# Reshaping a minibinder for an ArsR-type protein

The target is an HTH arsR-type domain-containing protein, from a family of helix-turn-helix DNA-binding regulators.

Target sequence: MKVKQTAKIFKALSNENRLELFLQIAQAEQASFEEPTCDGCFVQHIAAKLNLGAPTISHHLKELVNAELIHTEKAGKNVVARVNRETLQLVIALLKL

The binder is a three-helix miniprotein of 70 residues, starting as: GDDALERLLKVLNEGFEEVRRAGEPPSREEIRRRLRRYAEERLGGIDDPELVDDLIEVYVNAYVIYRRLS

This is the structural model for those sequences.
């Protein structure tokens, strides 16, 4: 349902650190299109850049996944996060960004 | 469709435009206050205050981050 999905998106993005994490994931993914390897796409690298501890990052990632804003996948012991482009376009349209 | 959500978004986008035009960057608290007041004045009793608060926080957070990155 459109209202329920929108509420999940807003809840997920209402925390300043979680919004910043989402934006940094989007930036890292954009950079990886320009270079084949992207150590910056690993969640741990992004978390260090933002000075966020591992439990905080894990909670934020769960909220972002629940809102369908990102997908995560394992790469060995690391986690890679990628933006859900359909959801990103919805956010851009809703907030006139 | 959900006309109430669409009206809320339209009103908050208008209020947010006024925030972005402010000469001095407002604090997070001032942005919250302005947007909440703007919505209350124009929508007259929104039935889902948690959704309104969450949406306002998205605007506040986006503005603060955008200003820092620009």
């Amino acid at each position: 349902m459109k209202v329920k999905q929108t509420a999940k998106i807003f809840k997920a993005l209402s925390n300043e650190n979680r919004l910043e994490l989402f934006l940094q994931i989007a930036q890292a993914e954009q950079a990886s299109f320009e270079e084949p390897t992207c150590d910056g796409c690993f969640v741990q690298h992004i978390a260090a850049k933002l000075n966020l501890g591992a439990p905080t990052i894990s909670h934020h990632l769960k909220e972002l996944v629940n809102a369908e804003l990102i997908h995560t996948e394992k790469a060995g012991k690391n986690v890679v996060a990628r933006v859900n482009r359909e959801t990103l376009q919805l956010v851009i349209a809703l907030l006139k960004l | 469709g959900d006309d109430a959500l669409e009206r809320l978004l339209k009103v908050l986008n208008e209020g947010f435009e006024e925030v972005r035009r402010a000469g001095e960057p407002p604090s997070r608290e001032e942005i919250r206050r302005r947007l909440r007041r703007y919505a209350e004045e124009r929508l007259g009793g929104i039935d889902d205050p948690e959704l309104v608060d969450d949406l306002i926080e998205v605007y506040v957070n986006a503005y603060v981050i955008y200003r820092r990155l620009s």

The target's site is mostly helical. It offers hydrophobic side chains (F10, L13, L19, L23, L94, L95) alongside polar S14, basic K11 and acidic E16 and E20.

Every structure and binding outcome here comes from computational prediction, not measurement. All changes are in the binder, and each mutant is compared with the parent, the best design so far.

## L to F at position 9, D to Q at 54, L to V at 55, Y to E at 59

Q: Binder L9, D54 and L55 surround target F10, while Y59 meets target L95. Should these changes be avoided?

A: Yes, predicted binding drops, and no reliable complex emerges. A charge beside target L95 or crowding around F10 may contribute, but the changes cannot be separated.

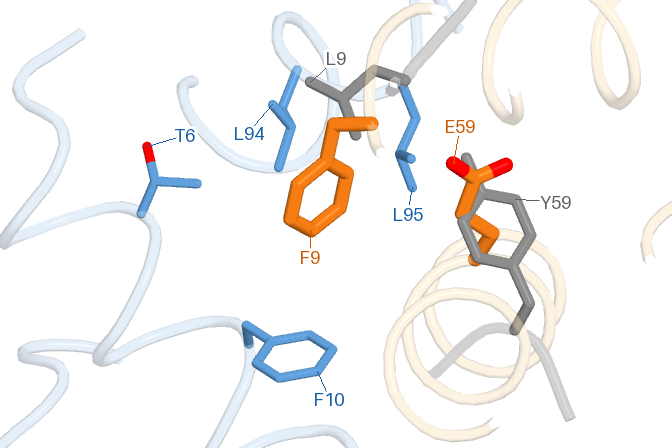
L to F at 9 and Y to E at 59 near target T6, F10, L94 and L95, with old side chains gray, new ones orange and target residues blue. In every panel, a dashed line is a polar contact in that particular model; a bond that most other predictions lack is treated as absent in the text.

## L to W at position 9, R to Y at 28, D to E at 54, I to E at 65

Q: Binder L9 and D54 touch target F10, R28 pairs with target E16, and I65 covers target L19, E20 and L23. Is replacing them a good idea or a bad one?

A: A bad idea; modelled binding falls and the binder's placement becomes uncertain. Removing a positive charge and adding a negative one probably suits this acidic patch poorly.

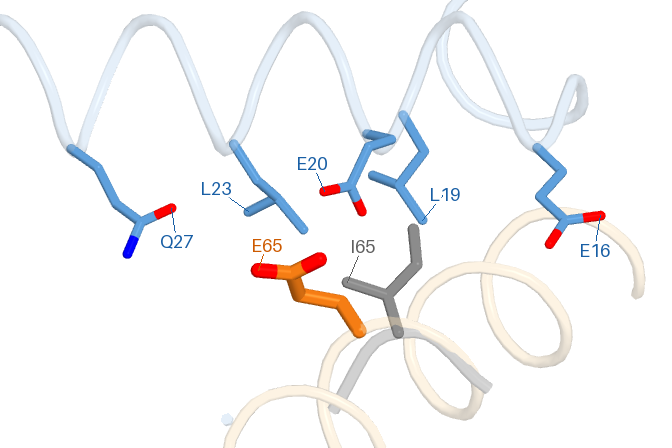
I to E at 65, overlaid on the parent's pose, with target E16, L19, E20, L23 and Q27.

## D to H at position 2, E to H at 57

Q: Binder D2 grazes target V3, and E57 rests against target S14. Are two histidines likely to reinforce the interaction?

A: No, they are predicted to undermine it, leaving no convincing arrangement. The modest original contacts do not explain why.

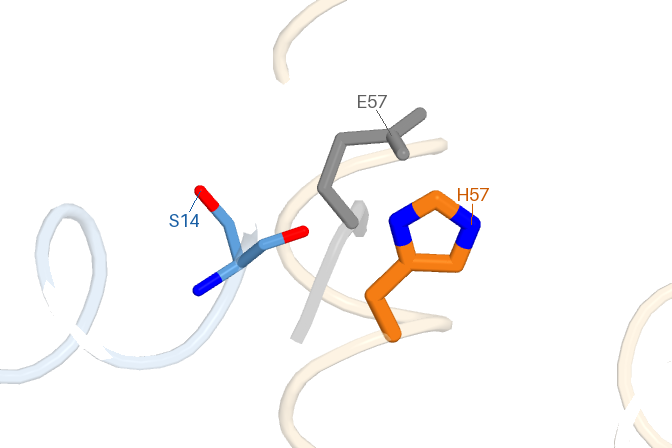
E to H at 57 beside target S14.

## V to K at position 58, A to E at 62, I to A at 65

Q: Binder V58 sits against target F10, L13 and S14. Binder A62 skims target L19, which I65 also contacts. How would binding shift with these changes?

A: It is expected to weaken, with no dependable docking. Two charges now face largely hydrophobic surface, where shedding water would be costly, and alanine probably covers less than isoleucine.

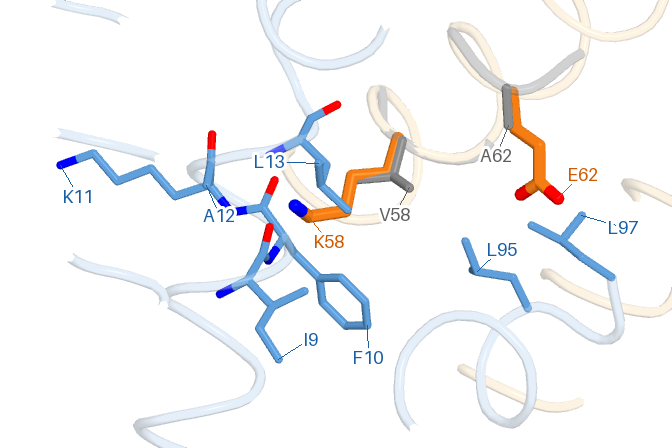
V to K at 58 and A to E at 62, overlaid on the parent's pose, near target F10, L13, L95 and L97.

## L to V at position 9, A to L at 62

Q: Binder L9 contacts target F10 and L94, while A62 hardly reaches target L19. Should this pair be avoided?

A: No, it greatly boosts predicted binding, and this mutant becomes the parent. Binder V9 keeps target L94 but lets go of F10, L62 settles against target L19, and L51 picks up target F10. Trimming one hydrophobic side chain and enlarging another may seat the helices better, though neither change earns the credit alone.

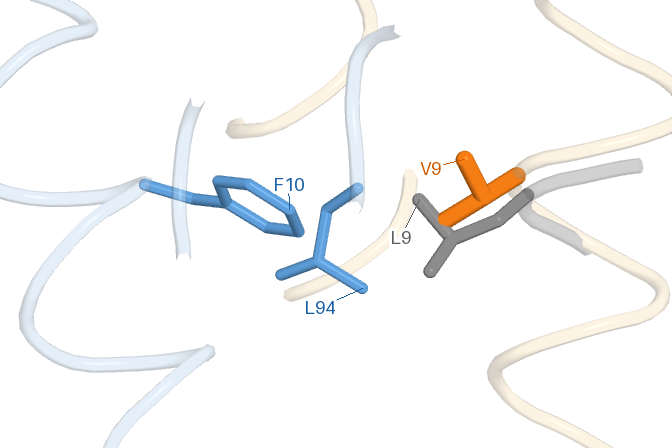
L to V at 9 with target F10 and L94.

## L to Y at position 5

Q: Binder L5 lies against target V3 and T6. Tyrosine here: good idea or bad?

A: Bad idea; computed binding drops sharply, and the complex is no longer well defined. The long, rigid side chain is probably too bulky for this spot.

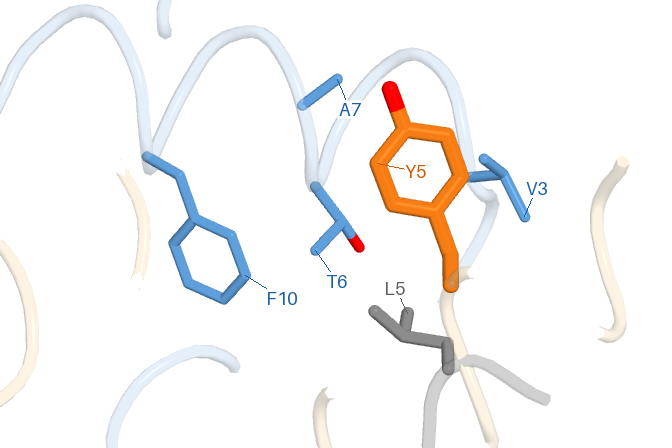
L to Y at 5 near target V3, T6, A7 and F10.

## E to Q at position 6, R to M at 28, E to D at 57

Q: Binder E6 has no lasting contact, R28 forms a salt bridge with target E16, and E57 touches target S14. Are these changes likely to reinforce binding?

A: No, the prediction is far weaker, with no trustworthy placement. Methionine cannot form the salt bridge, making it a suspect, although the shorter aspartate could also matter.

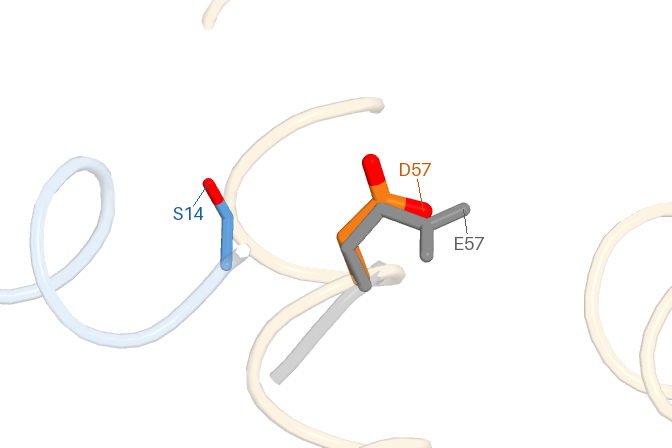
E to D at 57, overlaid on the parent's pose, beside target S14.

## R to K at position 28, V to K at 64, I to V at 65

Q: Target E16 pairs with binder R28 and is brushed by V64. Binder I65 spans target L19, E20 and L23. How would binding respond?

A: It is predicted to hold about steady, so the parent stays. Both lysines form salt bridges with target E16. However, binder V65 retains only target L23, L62 loses target L19, and R68 loses its bridge to E16. The gains and losses plausibly cancel.

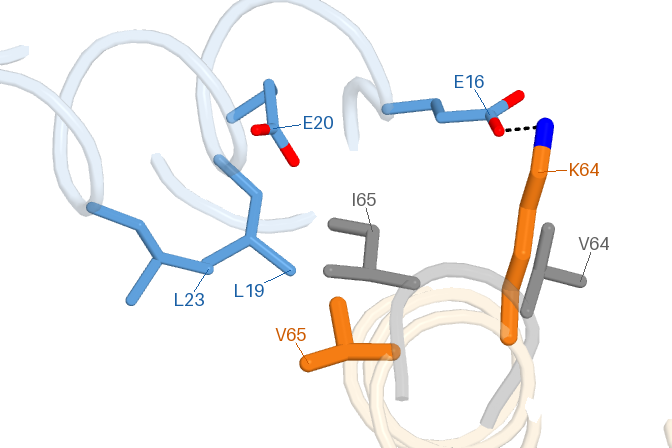
I to V at 65 and V to K at 64 with target E16, L19, E20 and L23.

## R to M at position 28

Q: Binder R28 bridges to target E16. Should methionine be avoided even by itself?

A: Yes, modelled binding falls steeply and no clear complex remains. This change alone is enough to account for the earlier loss when it accompanied changes at 6 and 57. Since a mutant carrying lysine holds steady, positive charge seems to be what counts.

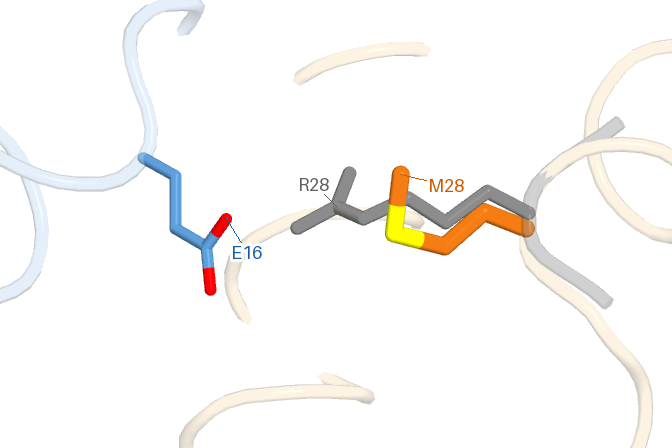
R to M at 28, overlaid on the parent's pose, facing target E16.

## D to G at position 2, L to Y at 55, E to G at 57, R to G at 68

Q: Binder D2 skims target K2 and V3, L55 meets target F10, E57 meets target S14, and R68 pairs with target E16 and E20. Good idea or bad to replace them?

A: Bad idea; predicted affinity plunges and the docking is uncertain. Glycine cannot make salt bridges and tends to destabilize helices, while tyrosine may crowd target F10. Any of these could contribute.

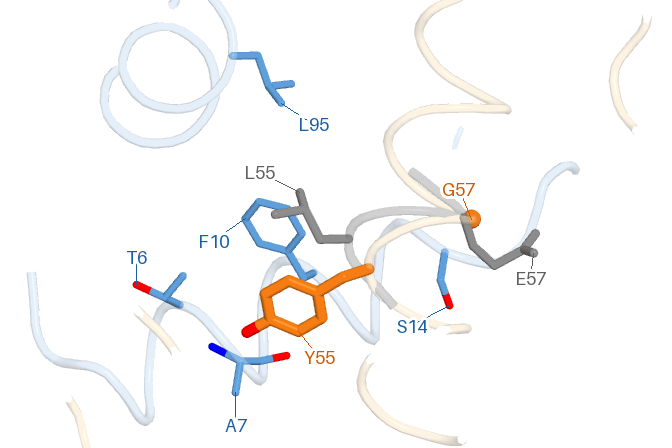
L to Y at 55 and E to G at 57 near target T6, A7, F10, S14 and L95.

## L to I at position 5, Y to F at 59

Q: Binder L5 touches target V3 and T6, and Y59 touches target L95. Is this pair likely to reinforce the interaction?

A: No, it is expected to undermine it. Both new residues keep those partners, yet binder R68 loses its bridge to target E16. The local contacts offer no clear explanation.

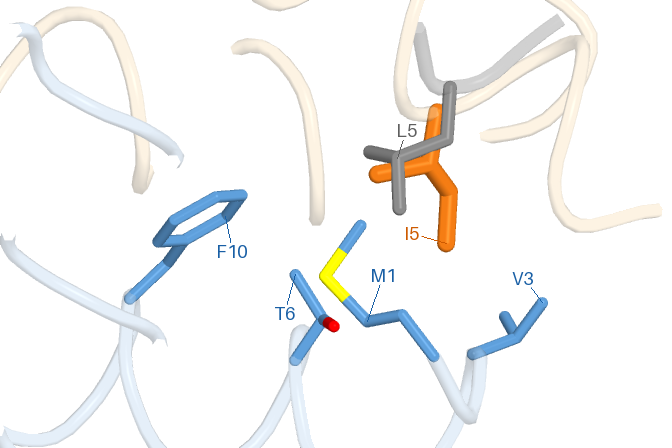
L to I at 5 with target M1, V3, T6 and F10.

## E to D at position 6, N to H at 61

Q: Binder E6 has no regular partner. Binder N61 hydrogen-bonds to the backbone of target L13 and S14 and leans on E16. How would binding shift?

A: It would weaken greatly in the model, which finds no reliable fit. Histidine probably cannot reproduce the small amide's hydrogen-bond geometry, though it is not tested alone.

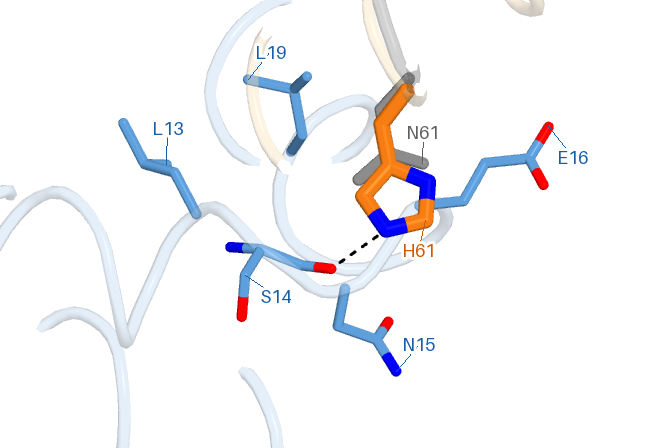
N to H at 61 near target L13, S14, N15, E16 and L19.

## D to H at position 54

Q: Binder D54 nestles among target F10, K11 and S14. Should histidine be avoided here?

A: Yes, computed binding drops heavily, with no settled arrangement. A short acidic side chain may suit the space beside positive target K11. The mutants carrying longer glutamine or glutamate also lose, albeit with other changes.

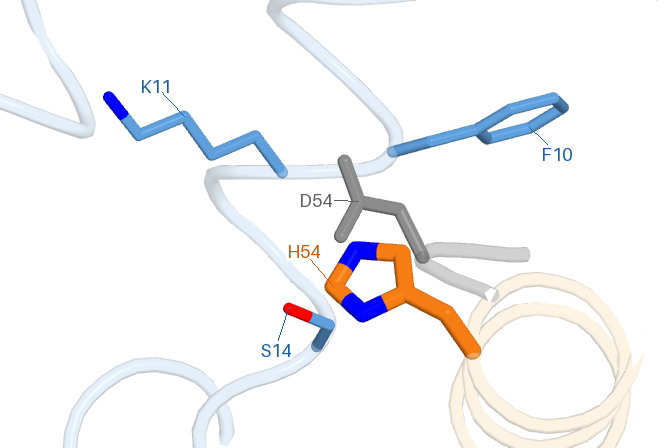
D to H at 54 with target F10, K11 and S14.

## L to I at position 51

Q: Binder L51 rests on target A7 and F10. Isoleucine instead: good idea or bad?

A: Good idea; predicted affinity rises, making this the parent. Binder I51 keeps both partners, and V9 now reaches target F10. Branching closer to the backbone may let the binder fit more snugly around that ring.

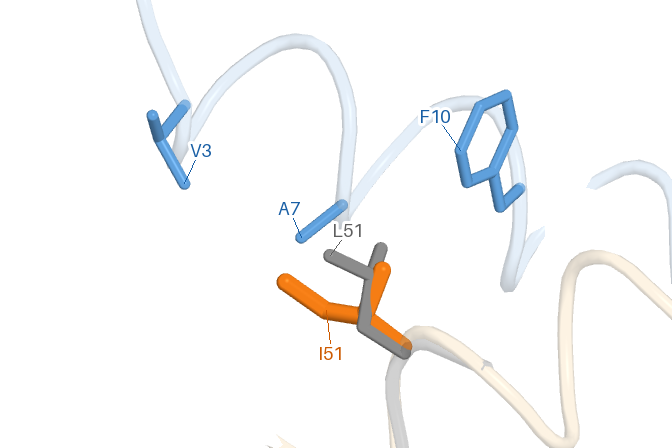
L to I at 51 near target V3, A7 and F10.

## D to E at position 2, K to R at 10, I to V at 31

Q: Binder D2 lightly touches target M1 and V3, while K10 and I31 make no consistent contact. Are these changes likely to reinforce binding?

A: No, modelled binding stays about the same, and the parent is retained. None of the new residues steadily engages the target, which may explain the indifference. Binder V9 loses target F10 and I65 loses target E20, at no evident net cost.

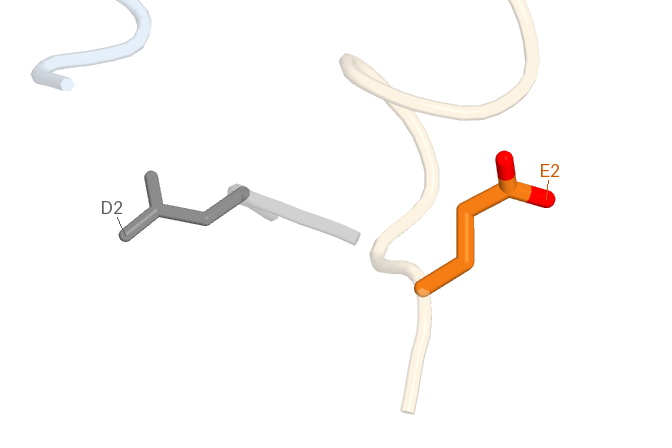
D to E at 2, with the parent overlaid on the mutant's pose.

## G to S at position 1, D to E at 2, L to A at 69

Q: Binder G1 grazes target V3, D2 grazes target M1 and V3, and L69 has no stable contact. How would binding shift with this set?

A: It is predicted to strengthen, and all three changes carry forward. Binder E2 now lies against target M1, S1 still only brushes target V3, and A69 remains unengaged. Glutamate's reach may help, but it brings no gain in the previous mutant, so the cause stays unresolved.

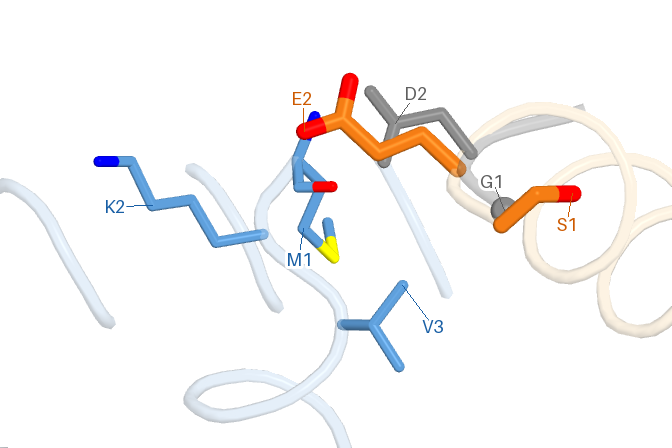
D to E at 2 and G to S at 1 with target M1, K2 and V3.

## R to M at position 20, E to R at 24, Y to H at 59, Y to R at 66

Q: Of these binder residues, only Y59 has a steady partner, target L95. Should this set be avoided?

A: No, it improves predicted binding and becomes the parent. Binder H59 only skims target L95, R66 skims target L97, and M20 and R24 make no lasting contact. Binder V58 gains target L95, while N13 moves its hydrogen bond from the backbone of target L95 to that of L94. The smaller ring at 59 may permit this adjustment, but no change is isolated.

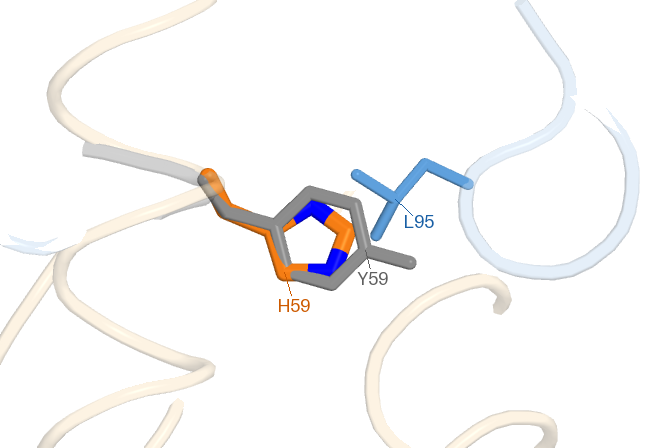
Y to H at 59 beside target L95.

## What the target wants

That last mutant is the best overall, with far better predicted binding than the start: SEDALERLVKVLNEGFEEVMRAGRPPSREEIRRRLRRYAEERLGGIDDPEIVDDLIEVHVNLYVIRRRAS

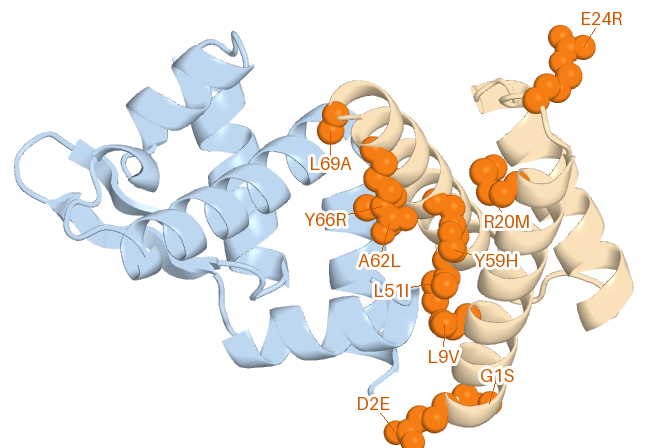
The final complex, with the target pale blue, the binder pale orange and side chains that differ from the start as orange spheres.

The predictions favor aliphatic side chains across the hydrophobic surface. Binder V9, I51, L55 and V58 enclose target F10, L5 covers target V3 and T6, and L62 and I65 meet target L19.

Around these, they favor a positive charge at binder position 28 for target E16, and the short acidic D54 beside target K11. The best design also keeps N13 and N61 for hydrogen bonds to the target backbone, E57 against target S14, and R68 for target E16 and E20, though none is tested alone.

The clearest changes to avoid are tyrosine at binder position 5, methionine at 28 and histidine at 54. Less directly, the predictions also discourage aromatic rings at 9 or 55, histidine at 61, charges at 58, 62 or 65, and glycines within the contacting helices.